User: A lone tyrosine sits among the charged helices of this phage tail protein from Campylobacterales, and an antibody Fv is modelled against it.

Target: MKKITINGKEVTVREPKVRDMRAVAHHASEEDKEVHLIANLTGMSVDEIDDLSVQDYKKLQKELHDFLA

Starting Fv: VH: EVQLVESGGGLVQPGGSLRLSCAASGFTFRRTLMSWVRQAPGKGLEWVANINPKNDETYYLDSLKGRFTISRDNAKNSLYLQMNSLRAEDTAVYYCARFFYVLSQAGKPWGQGTLVTVSS VL: DIQMTQSPSSLSASVGDRVTITCRASQGIDIDLAWYQQKPGKAPKLLLYAIDILESGVPSRFSGSGSGTDFTLTISSLQPEDFATYYCQQDYSNSWTFGQGTKVEIK

Computed backbone of the complex, before any changes:
Amino acid sequence: MKKITINGKEVTVREPKVRDMRAVAHHASEEDKEVHLIANLTGMSVDEIDDLSVQDYKKLQKELHDFLA
Amino acid sequence: EVQLVESGGGLVQPGGSLRLSCAASGFTFRRTLMSWVRQAPGKGLEWVANINPKNDETYYLDSLKGRFTISRDNAKNSLYLQMNSLRAEDTAVYYCARFFYVLSQAGKPWGQGTLVTVSS
Amino acid sequence: DIQMTQSPSSLSASVGDRVTITCRASQGIDIDLAWYQQKPGKAPKLLLYAIDILESGVPSRFSGSGSGTDFTLTISSLQPEDFATYYCQQDYSNSWTFGQGTKVEIK
Repeated sequence: MKKITINGKEVTVREPKVRDMRAVAHHASEEDKEVHLIANLTGMSVDEIDDLSVQDYKKLQKELHDFLA
Repeated sequence: EVQLVESGGGLVQPGGSLRLSCAASGFTFRRTLMSWVRQAPGKGLEWVANINPKNDETYYLDSLKGRFTISRDNAKNSLYLQMNSLRAEDTAVYYCARFFYVLSQAGKPWGQGTLVTVSS
Repeated sequence: DIQMTQSPSSLSASVGDRVTITCRASQGIDIDLAWYQQKPGKAPKLLLYAIDILESGVPSRFSGSGSGTDFTLTISSLQPEDFATYYCQQDYSNSWTFGQGTKVEIK
């Protein structure tokens, strides 16, 4: 579990499990899979994630990369 | 499969204008940061502009600010570059590119390019 | 603006050689480093992103390493099809920058 600052707020990113990966597998695009996975791991809505700056989105992406590496 | 197809390049005189288009398919365009990158003949890659996926925030190479405008139409899966007051140094192949994702295992983040030649 | 400086600007090597290209950023860029290959007359091709993640379809002879400001692309055994120009690129900032390129020529 990792805490980071997103849009001026503290966000907790939960470590993904195999169940989390299976829950997003049905999305047709990699973009949709990633956004929905991040939503599940953070408790943010998809709309909130879509409204992030690129720099804030990359912070979330980096935490996901660190967990899956 | 991811496809990006640039169009709208051509020969234009200095001071002229040109609008480039990029048609996208095979990914969720509205969630993807899109970019233009150019390459002058015999030179390296030079970033031109970025546009955010939702709020249309834009960022430009400083020397191009005020002359070039990046835009997108998420309903048409299309990216645009409006180029005004063109100069000889703007002669380049212009590539459309997308921001890649961590889960992505496929795709071509760049198109094949469209040539813009600015010459008298 | 984050400057990206590649070294060397060009090199000649034989098939089977180990080739190393370096890239230095003017400030820390975390893991936001990609490598591209470009052959004459073709669009650039993404090889690696996030320092060391291979793009799909890229041969395992390509690898990336580094951290902070200093990064390396390695080709473990150069093949004839690896004759190309290689670019590093940062996407840490909203204004991307590329290295000046490294041309790899086969002896």

How should I read the outcomes?

Model: Every structure and every verdict on binding is computed, not measured. Numbering is sequential along each chain, and each mutant is built on and compared with the running best.

User: What do heavy V102T and L103H do?

Model: Predicted affinity falls. Heavy V102 packs against target Q61 and H65, L103 against K33 and E34, and both backbones hydrogen-bond to E34. Polar replacements may spoil that fit, but the mutant has no reliable pose to inspect.

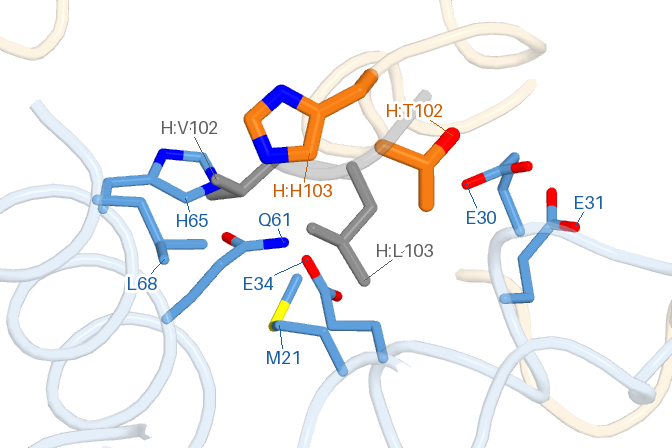
Heavy V102T and L103H near target E34, Q61 and H65, with old side chains gray, new ones orange and target residues blue. In every panel, a dashed line is a polar contact in that particular model; the discussion ignores those that don't recur across predictions.

User: Heavy V102N with light I31L?

Model: The modelled interaction gets weaker. Asparagine replaces a nonpolar contact, while leucine reshapes the side chain resting on target K62. The placement is too uncertain to separate their effects.

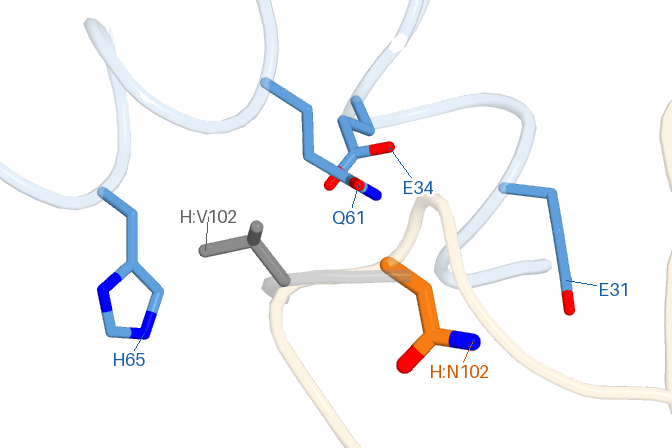
Heavy V102N near target E34, Q61 and H65.

User: Heavy T28Y and V102K?

Model: They are predicted to weaken binding. Heavy T28 hydrogen-bonds to target S29 and D32, where tyrosine may be too bulky, and lysine puts a long, charged chain in valine's place. No dependable pose emerges.

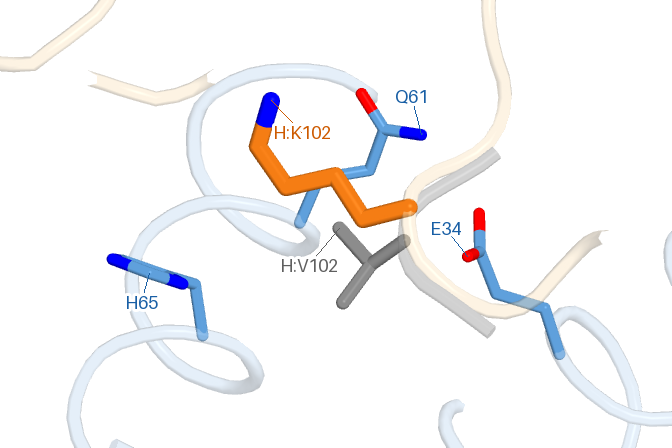
Heavy V102K near target E34, Q61 and H65.

User: Heavy Y101L with light I31L?

Model: Predicted affinity holds about level, so the starting design stays. Heavy 101 trades packing on target E31, E34 and Y57, the lone tyrosine, for a backbone hydrogen bond to Q61. Light L31 only grazes K62, and heavy L103 loses its bond to E34. The ring seems dispensable here.

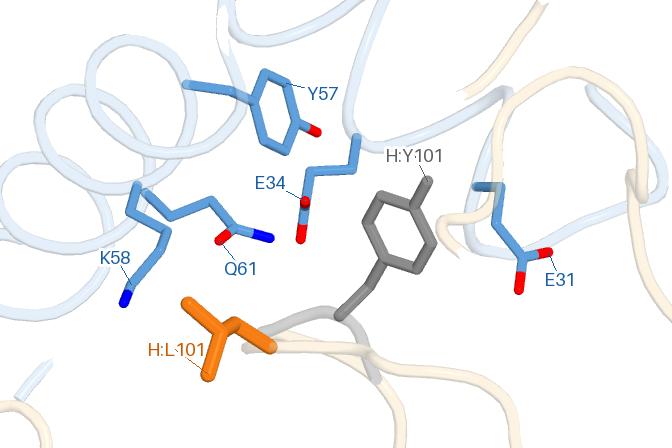
Heavy Y101L near target E31, E34, Y57 and Q61.

User: Heavy N52D and S104F?

Model: The modelled interaction gets much stronger, making this the running best. Serine 104 only brushes target E30, whereas phenylalanine packs against L37 and L68, plausibly burying a hydrophobic patch. Heavy 52 loses its faint touch on V54. The pose also shifts, bringing heavy V102 onto target E30 and E31, so neither mutation can take sole credit.

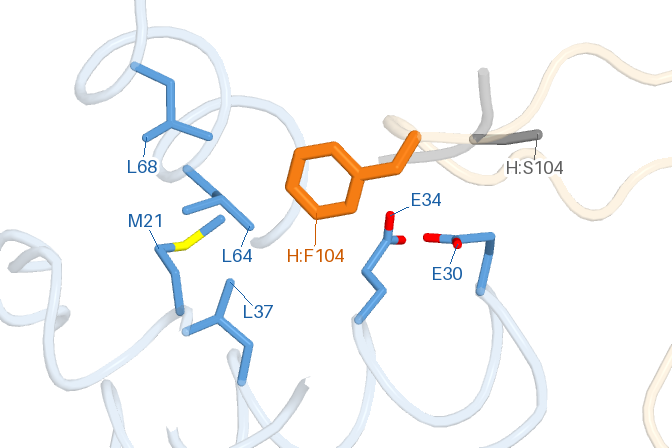
Heavy S104F near target L37, L64 and L68.

User: Heavy R31Q and R98K with light D91N?

Model: By the model, this mutant is far less likely to bind, and its pose is unresolved. Heavy R31 forms salt bridges with target D32 and D50, and light D91 with K58; neutral amides cannot keep those charge pairs. Heavy R98 has no stable contact beforehand.

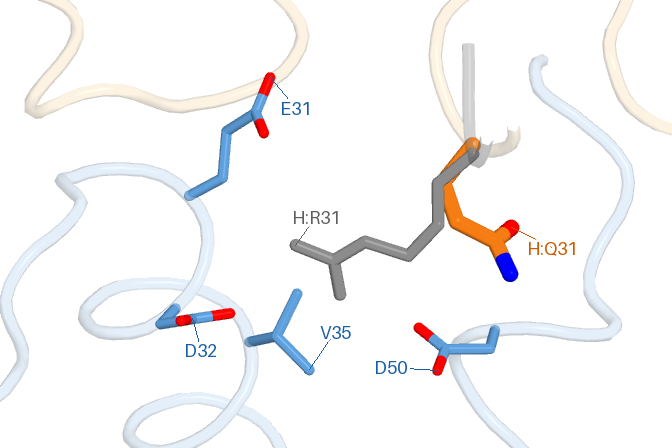
Heavy R31Q near target D32 and D50.

User: Heavy L33E and light D30E?

Model: Predicted affinity drops. Heavy E33 still packs on target V54, but brings a charge to a nonpolar neighbour. Light D30's salt bridge to K59 fades to a glancing contact, suggesting that length matters as well as charge.

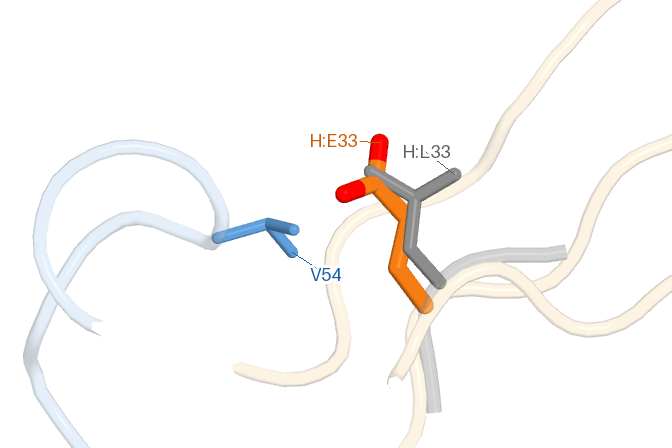
Heavy L33E beside target V54.

User: Heavy F99E, F100G and Q105E?

Model: They are predicted to strengthen binding, and all carry forward. Heavy F99 hardly reaches target V54, while glutamate packs against it and hydrogen-bonds to Q55. Glycine 100 gives up packing on E31 and Y57, perhaps letting the loop settle. Heavy 105 stays against E30.

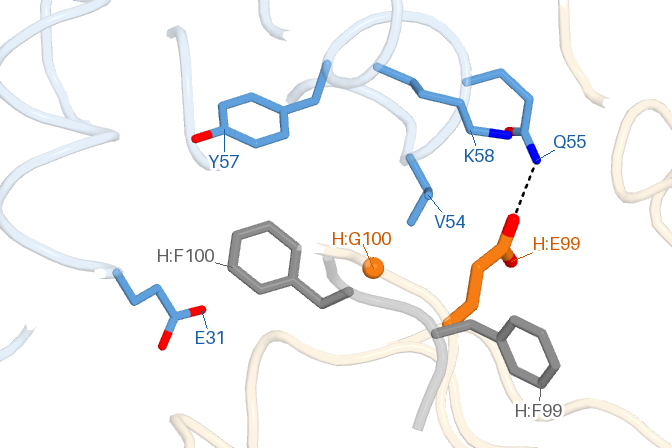
Heavy F99E and F100G near target V54, Q55 and Y57.

User: Heavy V102Y and F104H with light I53A?

Model: Predicted affinity falls sharply, with no trustworthy pose. Tyrosine may crowd target E30 and E31, histidine offers L68 a more polar ring, and alanine is probably too short for light I53's packing on K62 and H65.

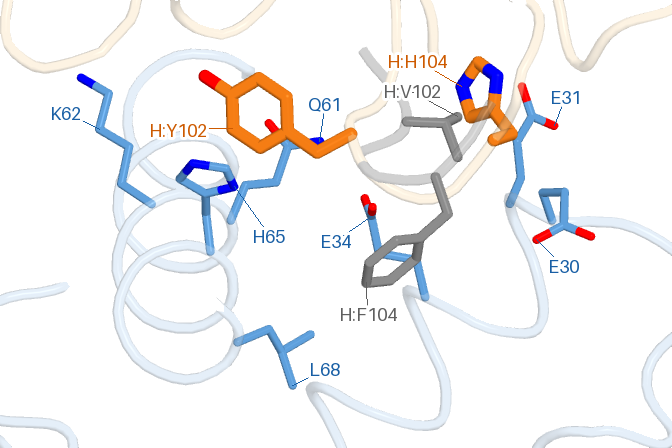
Heavy V102Y and F104H near target E30, E31 and L68.

User: Light E55Q and S95P?

Model: The modelled interaction gets stronger, and this becomes the running best. Neither position holds a target contact before or after. Heavy L33 regains packing on target V54, while heavy E99 loses V54 and Q55, and L103 loses Q61. These contacts do not explain the gain.

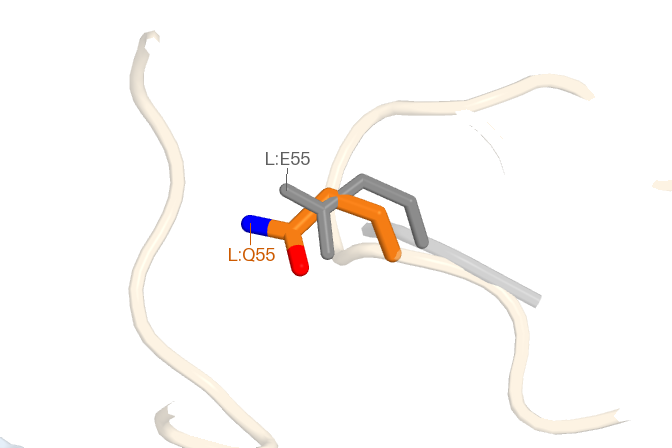
Light E55Q, with no target residue close enough to draw.

User: Heavy R30S and V102S with light D32N?

Model: The model makes binding much less likely. Light 32 loses its salt bridge to target K58 and its packing on Q55. Heavy S102 gains a hydrogen bond to E34 but leaves E31, and heavy Y101 comes off K58. Heavy 30 has no lasting contact either way, so the loosened grip on K58 is a plausible cause.

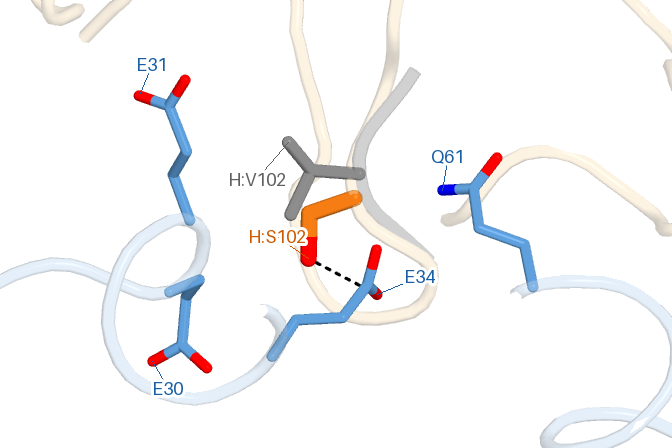
Heavy V102S near target E30, E31 and E34.

User: Heavy G100L and F104Y?

Model: Predicted affinity declines. Leucine adds packing on target Y57, and tyrosine keeps phenylalanine's contact with L68. The contacts offer no clear reason, though the loop may prefer glycine's flexibility, or the hydroxyl may suit its hydrophobic neighbour poorly.

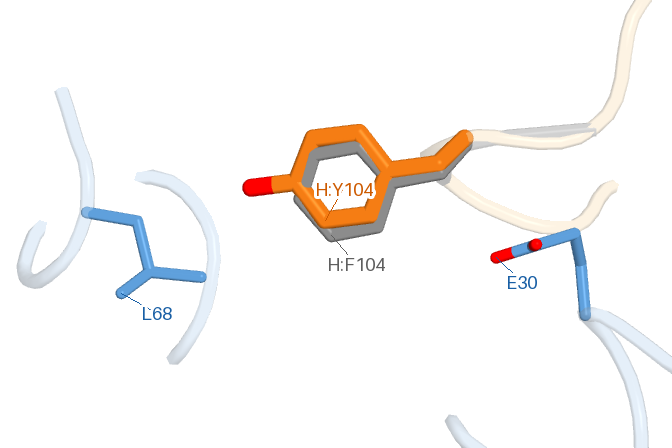
Heavy F104Y near target E30 and L68.

User: Heavy F27R with light D52Q and I53H?

Model: The modelled interaction gets far weaker, and no placement is convincing. Glutamine removes the charge that pairs light D52 with target K62, and histidine alters the packing on K62 and H65. Heavy F27 only skims E31, though arginine could disturb its loop.

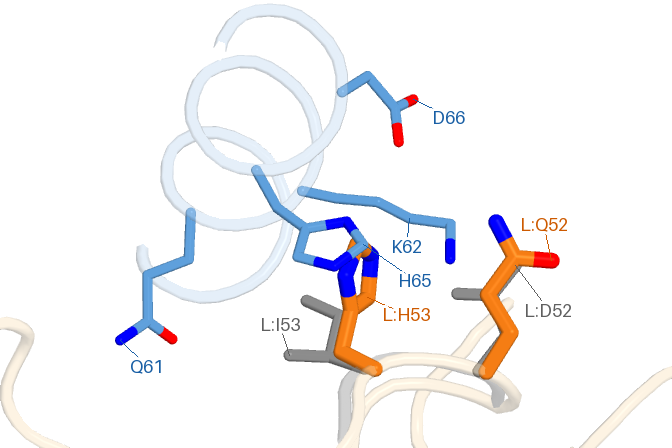
Light D52Q and I53H, overlaid on the earlier pose, near target K62 and H65.

User: Heavy E105Y and light I31Y?

Model: They are predicted to weaken binding greatly. Light I31 nestles against target K58, K59 and K62, where a ring may not fit, while heavy E105 scarcely meets E30. Without a reliable pose, crowding remains a guess.

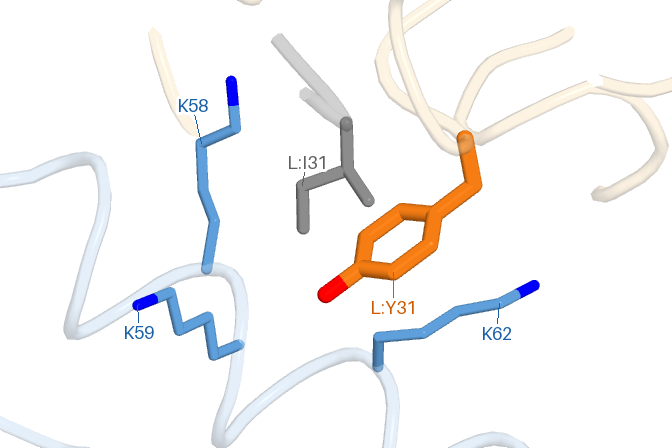
Light I31Y near target K58, K59 and K62.

User: Heavy L103F and F104P with light I31T?

Model: Predicted affinity plunges, and the pose is uncertain. Heavy L103 fits against target E34, L64 and H65, where phenylalanine adds bulk. Proline removes the ring on L68 and constrains the backbone, and threonine offers the three lysines less nonpolar surface.

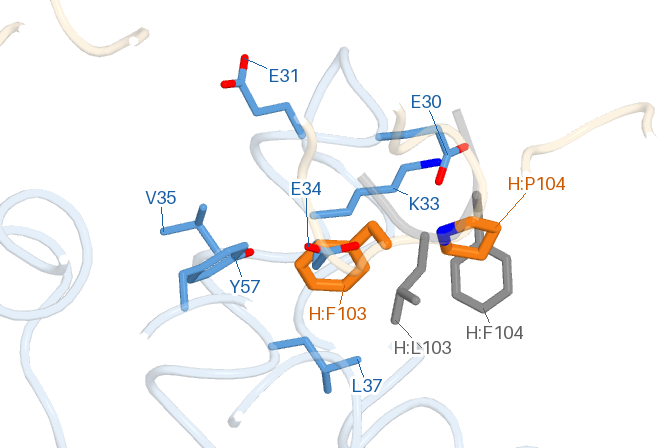
Heavy L103F and F104P, overlaid on the earlier pose, near target E34, L37 and Y57.

User: Heavy Y101G and light D52L?

Model: This mutant is much less likely to bind, by the model. Glycine keeps the backbone bond to target Q61 but loses packing on K58. Leucine touches K62 without the salt bridge, and light A50's backbone bond to K62 disappears. Since the mutant with leucine at heavy 101 holds level, a tyrosine there may matter less than having some side chain, or than light D52's charge.

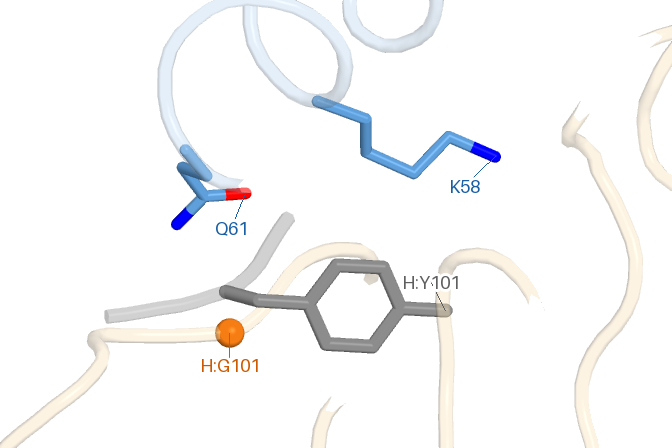
Heavy Y101G near target K58 and Q61.

User: Heavy L103T and light Y49I?

Model: The modelled interaction weakens greatly. Threonine adds hydrogen bonds to target E34 and Q61 but surrenders packing on E34, L64 and H65. Light 49, in the framework, grazes Q61 either way. Salt bridges from heavy R98 to E31 and light D30 to K59 also vanish. The new polar bonds apparently cannot repay those losses.

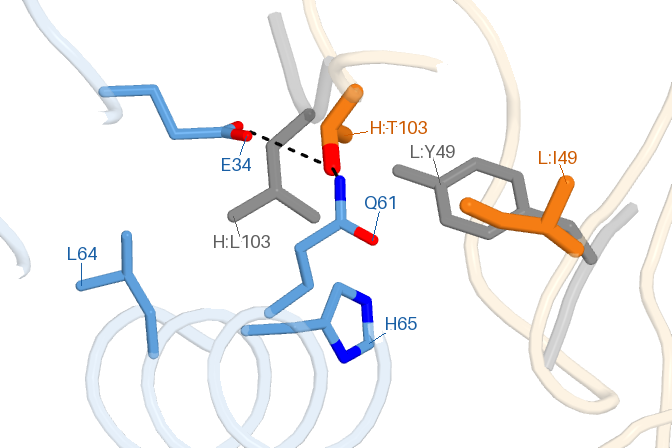
Heavy L103T and light Y49I near target E34, Q61, L64 and H65.

User: Which design comes out on top, and what does this target want?

Model: The best carries heavy N52D, F99E, F100G, S104F and Q105E with light E55Q and S95P. Its predicted binding is far stronger than the starting design's, and its modelled interface is confident.

Final Fv: VH: EVQLVESGGGLVQPGGSLRLSCAASGFTFRRTLMSWVRQAPGKGLEWVANIDPKNDETYYLDSLKGRFTISRDNAKNSLYLQMNSLRAEDTAVYYCAREGYVLFEAGKPWGQGTLVTVSS VL: DIQMTQSPSSLSASVGDRVTITCRASQGIDIDLAWYQQKPGKAPKLLLYAIDILQSGVPSRFSGSGSGTDFTLTISSLQPEDFATYYCQQDYSNPWTFGQGTKVEIK

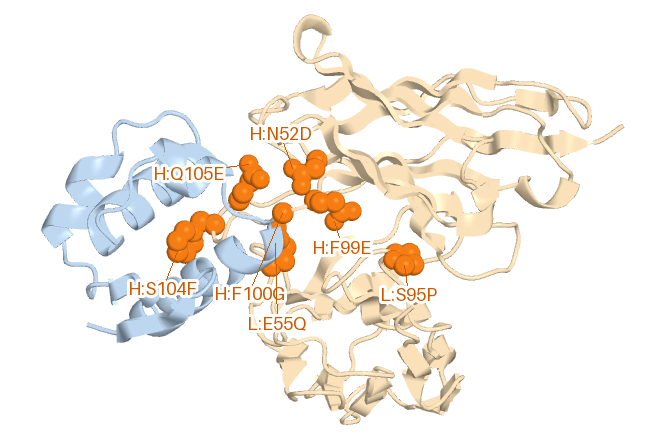
The final complex, target pale blue and binder pale orange, with changed side chains as orange spheres.

The predictions favor a nonpolar tip on the third heavy loop: compact V102 against target E30 and E31, L103 against E34, L64 and H65, and F104 on L68. Backbone bonds from heavy Y101 to Q61 and L103 to E34 hold the loop in place.

They also favor matched charges around it. Heavy R31 and R98 meet target D50 and E31. Light aspartates pair with the target's lysines: D30 with K59, D32 and D91 with K58, and D52 with K62. Light I31 and I53 pack along that same helix, and heavy L33 covers target V54.

Mutants that neutralize those charge pairs, make the loop tip polar, or put rings in place of the smaller nonpolar side chains fare worse in the model. Mutations always come in groups here, so each single-position preference is an inference.